Biochemist: One arginine stands out on this target, a thermonuclease family protein from Alphaproteobacteria. It lies in a strand, offers both its backbone and its charged side chain, and faces the longest loop of a nanobody. Here are the sequences.

Target: MTCIVDGDTFWLDGQKVRVADINTPEISRPRCALEKAKGDKATARMMQLLNQGPFELARNGRDEDRHGRKLRIVMRGGQSLGDTLIQEGLAEPWIGRRKNWC
Starting nanobody: QVQLVESGGGLVQAGGSLRLSCAASGFAFSLRNMWWYRQAPGKEREWVAAISNDGGETWYADSVKGRFTISRDNAKNTVYLQMNSLKPEDTAVYYCNVLAKIAPDDFARYWGQGTQVTVSA

Computed backbone of the complex, before any changes:
Amino acid sequence: MTCIVDGDTFWLDGQKVRVADINTPEISRPRCALEKAKGDKATARMMQLLNQGPFELARNGRDEDRHGRKLRIVMRGGQSLGDTLIQEGLAEPWIGRRKNWC
Amino acid sequence: QVQLVESGGGLVQAGGSLRLSCAASGFAFSLRNMWWYRQAPGKEREWVAAISNDGGETWYADSVKGRFTISRDNAKNTVYLQMNSLKPEDTAVYYCNVLAKIAPDDFARYWGQGTQVTVSA
Repeated sequence: MTCIVDGDTFWLDGQKVRVADINTPEISRPRCALEKAKGDKATARMMQLLNQGPFELARNGRDEDRHGRKLRIVMRGGQSLGDTLIQEGLAEPWIGRRKNWC
Repeated sequence: QVQLVESGGGLVQAGGSLRLSCAASGFAFSLRNMWWYRQAPGKEREWVAAISNDGGETWYADSVKGRFTISRDNAKNTVYLQMNSLKPEDTAVYYCNVLAKIAPDDFARYWGQGTQVTVSA
């Protein structure tokens, strides 16, 4: 069972997954209205993408973050679903720091 | 070892053109989508264009649609960005980028060093 948390985090079969290759805007503690709006769109879009068909989880280095979330890239047909969000302006590549979405 | 090397940047007047190249090595180039990004002084890095692994599909940020064309040559492991009708707002360091397979089920994102494009009024 897949349950979305936000654009870069979801539950899969009782395991929390962090989408390791991207960063999306915050929806629970956004810095501004623009960040909230983009984060809501990213959340809805990621859930839509996950529901469109089968996907695979690939590693991006280490297995878990310090919070126990699995660090995974979500792949379909050899390509990242996170890259789709980037193409749509709803995500950025993970670069080790937060982006200012405002 | 994955390497991405951009070239072709320079100084050009508004309305002019430049062609950027990104030479790639160390991964299965023909299996990966390729990406161009740019970063202007004082701004966040932003996506510019992408091309599918076989070149059959291309995507562009709204700010460059109709002016920039991404292409690739899988025989030469090279991706290109043809930039026409350049504006001062296009001034940035341009980076190519790939999400590359580094082990059977492990991927990492790589960036080139960038090439400077400066568009004068």

What holds the two together at the outset?

Structural biologist: The arginine is the target's R59. The binder's third loop, CDR3, runs beside it: D105 and F107 share backbone H-bonds with R59, D106 packs against it, and R109 forms a salt bridge with the target's D21 and D83. In CDR1, R32 H-bonds to the backbone of G78 and W35 packs on D83, I86 and Q87. The binder's framework adds Y37, W47 and W111 near I86, Q87 and P93, with E44 against K99. Both the structures and the shifts in binding are a computational model's predictions, not measurements; whether any design really binds is unknown. Each step is compared with the baseline, the best design so far.

Biochemist: Start in CDR3 with F107→P/A108→G. What is at stake?

Structural biologist: F107 packs on the target's A58 and M75, and its backbone bonds to R59 and N60. A108 only grazes N60. The pair is less likely to bind, by the model, so the baseline stays. Neither new residue gets a reliable placement. Proline lacks the backbone N–H that other residues have, which may disturb the backbone pairing.

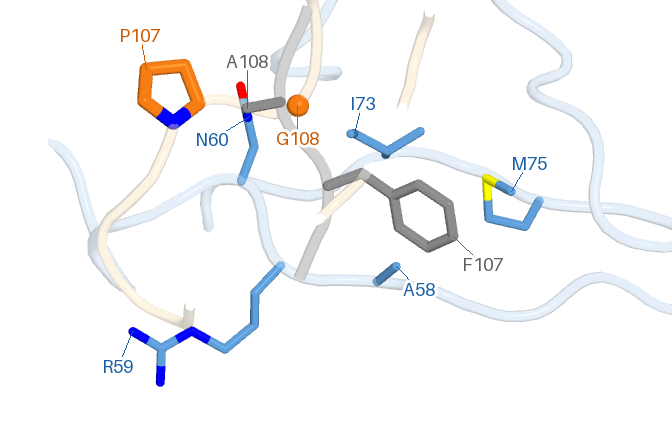
F107→P/A108→G laid onto the earlier pose near target residues A58, R59, N60, I73 and M75, with old side chains gray, new ones orange and the target blue. Each close-up shows one of several predicted models, with close polar atoms joined by dashes; the text goes by what most predictions agree on, which may be fewer bonds.

Biochemist: Next, N33→S/L99→I, one substitution in CDR1 and one in CDR3?

Structural biologist: N33 makes slight contact with the target's Q79, while L99 packs on I73. The calculation disfavors the pair, and the baseline is unchanged. The model gives no trustworthy position for S33 or I99. Isoleucine is still hydrophobic and serine still polar, so the contacts don't explain the drop.

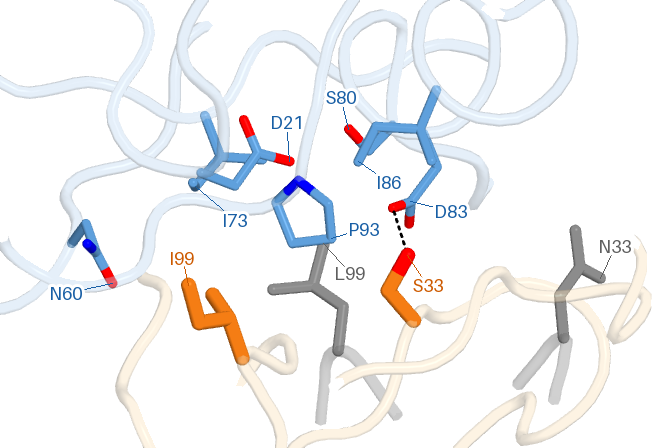
N33→S/L99→I beside target residues D21, N60, I73, S80, D83, I86 and P93.

Biochemist: And R32→E/N33→Q, both in CDR1?

Structural biologist: R32's side chain H-bonds to the backbone of the target's G78; N33 still has only its light touch on Q79. This version underperforms in silico and is set aside. The new contacts can't be read with confidence. One possible reason is charge: E32 puts a negative group on a surface that faces the acidic D21 and D83.

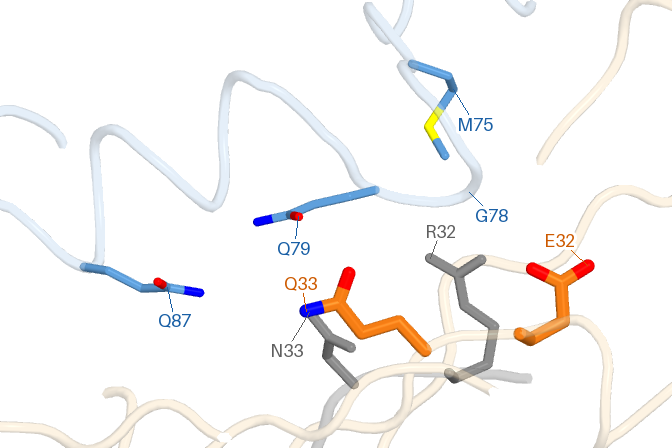
R32→E/N33→Q with target residues M75, G78, Q79 and Q87.

Biochemist: What about a broader step, N33→Y/N53→D/D106→P/F107→P?

Structural biologist: N33 and N53, in CDR1 and CDR2, both brush Q79. D106 packs on R59 and H-bonds to the backbone of G61, next to F107 with its packing and backbone bonds. The combination is predicted to weaken binding, so the baseline holds. None of the four new residues is placed reliably. Proline at 106 has no acidic group to offer R59 or G61, a likely cost, though the four changes can't be separated.

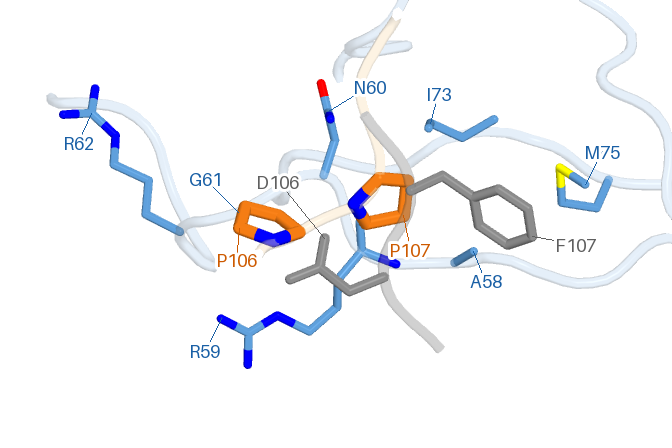
D106→P/F107→P laid onto the earlier pose near target residues A58, R59, N60, G61, R62, I73 and M75.

Biochemist: Then R32→Y/L99→F/D105→S/R109→G?

Structural biologist: These replace the H-bond to G78, the packing on I73, a residue whose backbone pairs with R59, and the salt bridge to D21 and D83. The modelled interface deteriorates, and the substitutions are dropped. No dependable contacts emerge. Glycine has no side chain to carry R109's positive charge, which may contribute to the loss.

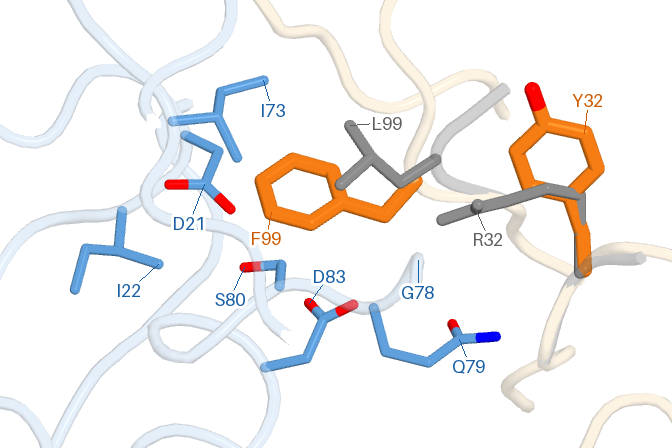
R32→Y/L99→F laid onto the earlier pose near target residues D21, I22, I73, G78, Q79, S80 and D83.

Biochemist: Staying in CDR3, how does A103→E/D105→N/D106→E/A108→T do?

Structural biologist: A103 has no lasting contact and A108 a faint one with N60. D105 pairs with R59 through its backbone, and D106 reaches R59 and G61. This set is less likely to bind, by the model, leaving the baseline as it was. The new arrangement is too uncertain to interpret. E106 even keeps the acidic charge, so the contacts don't show which change hurts.

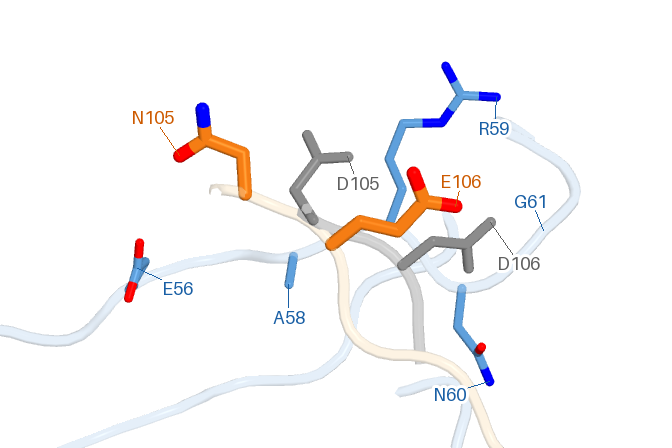
D105→N/D106→E near target residues E56, A58, R59, N60 and G61.

Biochemist: Now W35→Q/F107→W, an aromatic removed in CDR1 and a larger one placed in CDR3?

Structural biologist: W35 packs on the target's D83, I86 and Q87; F107 covers A58 and M75 and pairs with R59 and N60. The pair strongly outperforms the baseline in silico and becomes the new one. Q35 H-bonds to D83, and W107 keeps all of F107's contacts. R32 gains an H-bond to Q79 and L99 reaches M75, while W59 in CDR2 loses its packing on Q87. A less bulky residue at 35 may fit better, but the two substitutions share the credit.

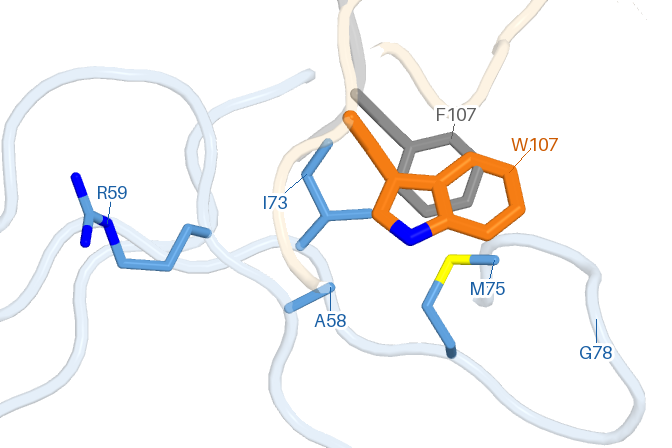
F107→W among target residues A58, R59, I73, M75 and G78.

Biochemist: On that new baseline, L31→V/N33→K/L99→Y/D105→Y?

Structural biologist: L31 grazes Q79, and N33 now packs on and H-bonds to it. L99 packs on I73, M75 and S80, and D105 keeps its backbone pairing with R59. The calculation strongly disfavors the change, so Q35 and W107 stay without it. The model can't settle the new side chains. Tyrosine is larger and more polar than leucine, perhaps a poor match for the hydrophobic patch at I73 and M75.

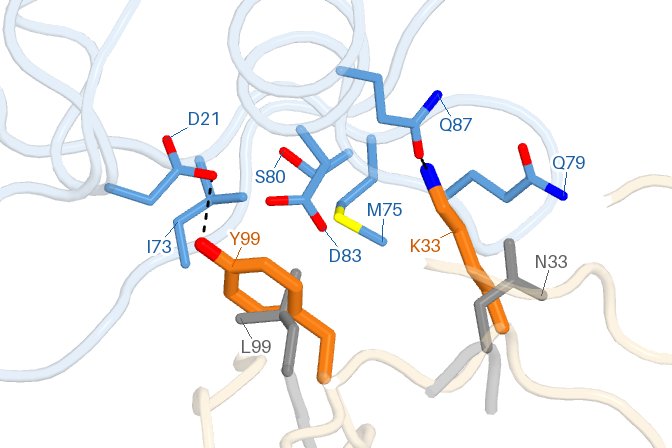
N33→K/L99→Y near target residues D21, I73, M75, Q79, S80, D83 and Q87.

Biochemist: R32→P/L99→I next?

Structural biologist: R32 H-bonds to G78's backbone and to Q79; L99 packs on I73, M75 and S80. Binding is predicted to weaken sharply, and the baseline stands. P32 finds no stable partner, I99 makes only glancing contacts with D21, I73, S80 and D83, and N33 stops packing on Q79. Proline's rigid ring may reshape the CDR1 loop, though the pair isn't separated.

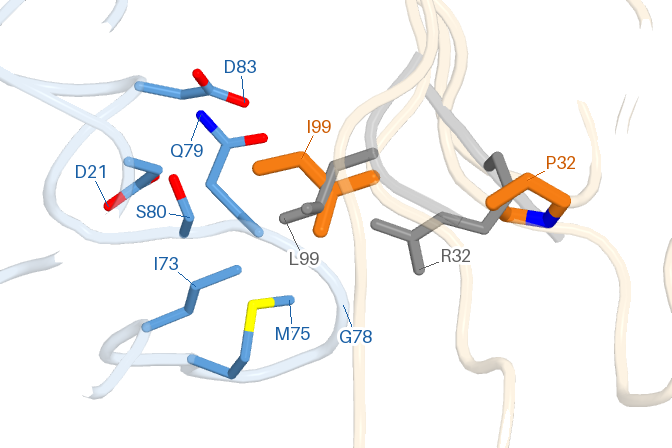
R32→P/L99→I with target residues D21, I73, M75, G78, Q79, S80 and D83.

Biochemist: And R32→Q/L99→I/W107→M/A108→K?

Structural biologist: The old residues supply R32's two H-bonds, L99's packing, W107's packing and backbone bonds, and A108's light touch on N60. Together the four are more likely to bind, by the model, and all carry forward. Q32 merely grazes M75 and G78, but I99 packs on D21 and I73, and M107 keeps every contact W107 had. K108 lies lightly against N60 and I73. N33 now packs on G78, while R109 packs on P93 and H-bonds to D21's backbone. Methionine and isoleucine keep these spots hydrophobic, which may help; the gain belongs to the group.

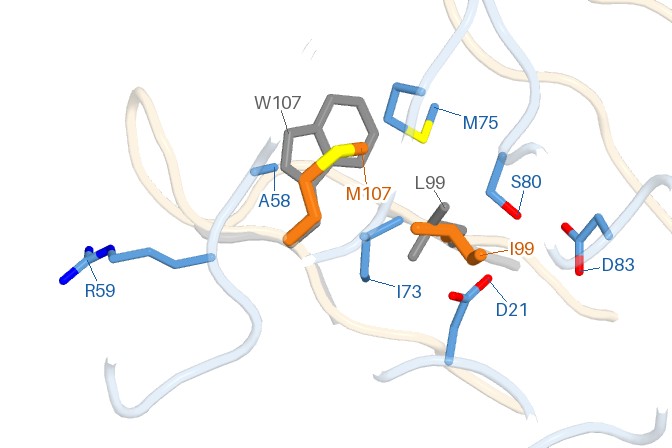
L99→I/W107→M near target residues D21, A58, R59, I73, M75, S80 and D83.

Biochemist: Over to CDR2: A50→T/W59→T?

Structural biologist: A50 barely meets Q87, and W59 lightly touches Q79 and Q87. The result is essentially level with the baseline, which is retained. T50 gains an H-bond to Q87 and T59 keeps a faint contact there, but R109 loses its H-bond to D21's backbone. Threonine's hydroxyl adds polarity near Q87, and that gain may be offset by the loss at R109.

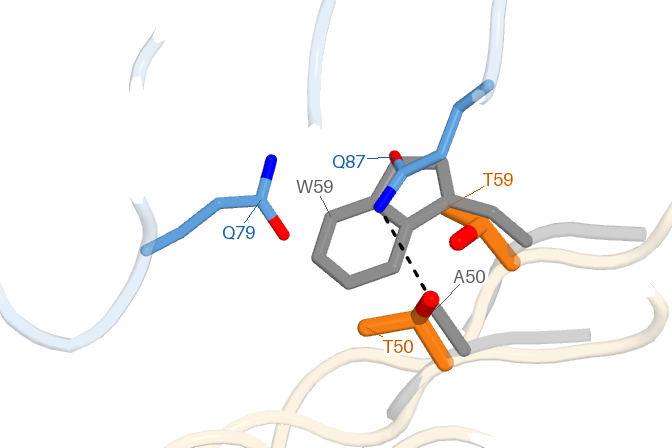
A50→T/W59→T beside target residues Q79 and Q87.

Biochemist: What happens with L31→F/N33→D/I99→T/R109→K?

Structural biologist: L31 brushes G78. N33 pairs with G78 through its backbone, packs on G78 and Q79, and H-bonds to Q79. I99 packs on D21 and I73; R109 holds its salt bridge to D21 and D83, an H-bond to D21's backbone and packing on P93. The modelled interface deteriorates badly, so none of these is kept. The new contacts can't be trusted. Threonine is more polar than isoleucine and may suit I73 less well, but no single culprit can be named.

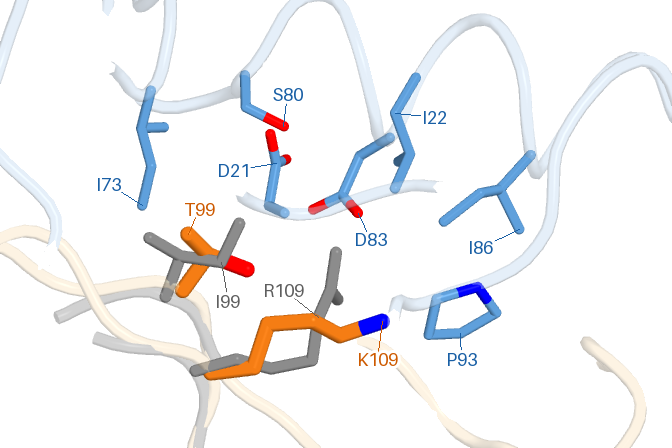
I99→T/R109→K laid onto the earlier pose near target residues D21, I22, I73, S80, D83, I86 and P93.

Biochemist: Q35→W/I99→L/D106→P/M107→A?

Structural biologist: Q35 H-bonds to D83 and Q87, and I99 packs on D21 and I73. D106 now has a salt bridge with R59 besides its packing and its H-bond to G61's backbone. M107 covers A58 and M75 and pairs with R59 and N60. The set falls far behind the baseline in silico and is discarded. No new contact is dependable. P106 can't supply the charge that D106 gives R59, one plausible cost among four changes.

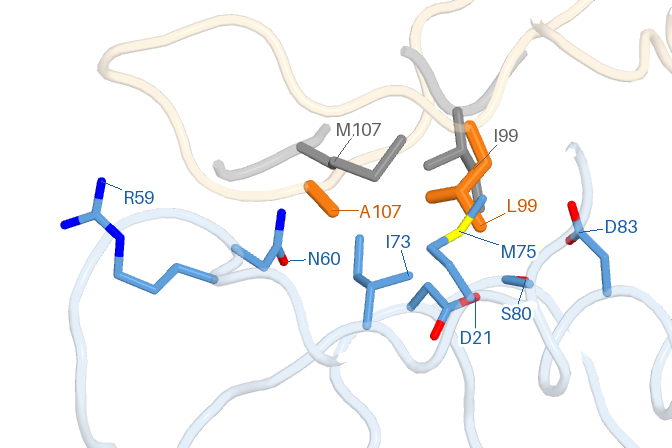
I99→L/M107→A laid onto the earlier pose near target residues D21, R59, N60, I73, M75, S80 and D83.

Biochemist: A smaller step, then: Q35→W/D106→E?

Structural biologist: That exchanges Q35's H-bonds to D83 and Q87, and the acid that grips R59 and G61. It is strongly disfavored by the calculation, and Q35 and D106 remain. Neither new residue is confidently placed. Glutamate keeps the negative charge, so tryptophan's bulk is the likelier problem, but this step alone can't prove it.

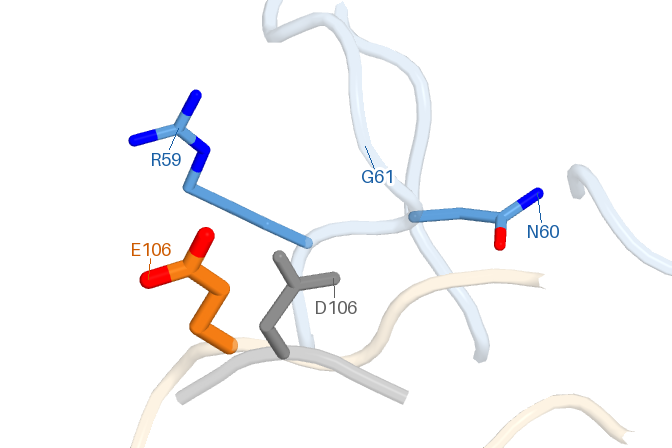
D106→E near target residues R59, N60 and G61.

Biochemist: Q32→R/D106→Y/M107→F/K108→G?

Structural biologist: Q32 and K108 make only light contacts, while D106 and M107 are well engaged. The combination is much less likely to bind, by the model, and the baseline persists. R32 packs on G78 and H-bonds to its backbone. Y106 packs on R59, N60 and G61 and keeps an H-bond to G61's backbone, but the salt bridge is gone. F107 retains its backbone bonds and M75 but loses A58; G108 still touches N60. Elsewhere, N33 stops packing on G78, Q35 loses Q87, and I99 trades I73 for D83. Uncharged tyrosine can't replace the acid opposite R59, which may matter most.

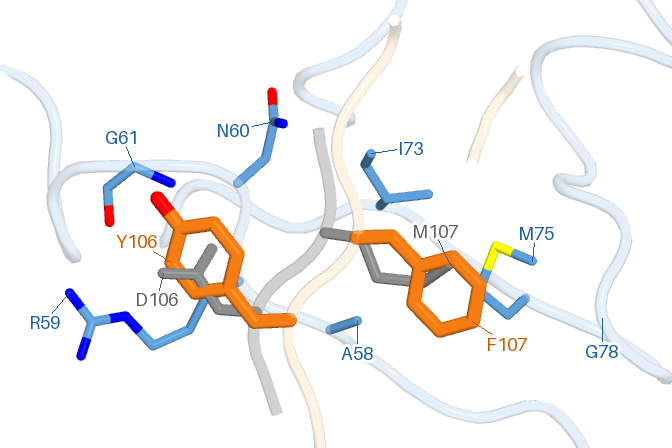
D106→Y/M107→F among target residues A58, R59, N60, G61, I73, M75 and G78.

Biochemist: And Q35→A/D106→E?

Structural biologist: The same H-bonds to D83 and Q87 are at stake, along with D106's hold on R59 and G61. The pair is predicted to strengthen binding and becomes the baseline. A35 has no steady contact, while E106 keeps the packing, the salt bridge and the H-bond to G61's backbone. With E106 present both times, A35 fares far better than W35 did, so bulk at 35 is probably harmful here. What E106 adds by itself is unresolved.

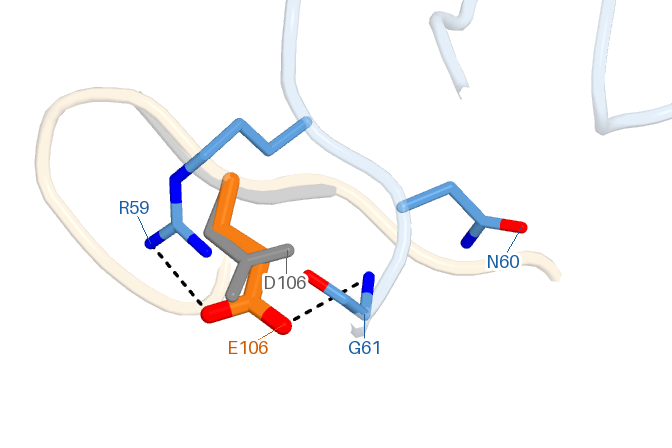
D106→E with target residues R59, N60 and G61.

Biochemist: So which design leads overall?

Structural biologist: This last one, ranked far above the start by the model, with R32→Q, W35→A, L99→I, D106→E, F107→M and A108→K.

Final nanobody: QVQLVESGGGLVQAGGSLRLSCAASGFAFSLQNMAWYRQAPGKEREWVAAISNDGGETWYADSVKGRFTISRDNAKNTVYLQMNSLKPEDTAVYYCNVIAKIAPDEMKRYWGQGTQVTVSA

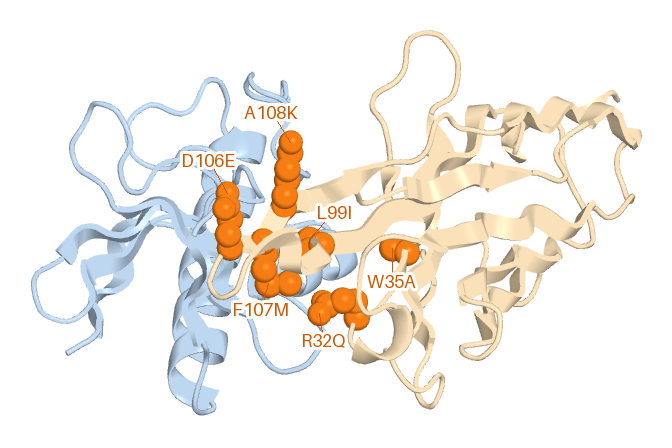
The whole final complex, with the target pale blue, the binder pale orange and the side chains that differ from the start as orange spheres.

Biochemist: What does this target want from a binder?

Structural biologist: The predictions favor a CDR3 that pairs with R59 through the backbone at 105 and 107. Position 106 wants an acid for R59 and G61: aspartate and glutamate both serve, while proline and tyrosine appear only in losing combinations. At 107, phenylalanine, tryptophan and methionine can all cover A58 and M75; avoid proline, and be wary of alanine. Position 99 suits leucine or isoleucine near I73, whereas phenylalanine, tyrosine and threonine appear only in setbacks.

Keep R109 for D21 and D83, and N33 for G78 and Q79; every step that replaces either one loses, though always alongside other changes. Position 35 should be small or at least not tryptophan, even if it touches nothing. At 32, glutamine is accepted despite weak contacts; glutamate, tyrosine and proline look risky. CDR2 positions 50 and 59 seem tolerant of threonine. Most of these lessons come from combined substitutions, so they are best treated as leads to test one at a time.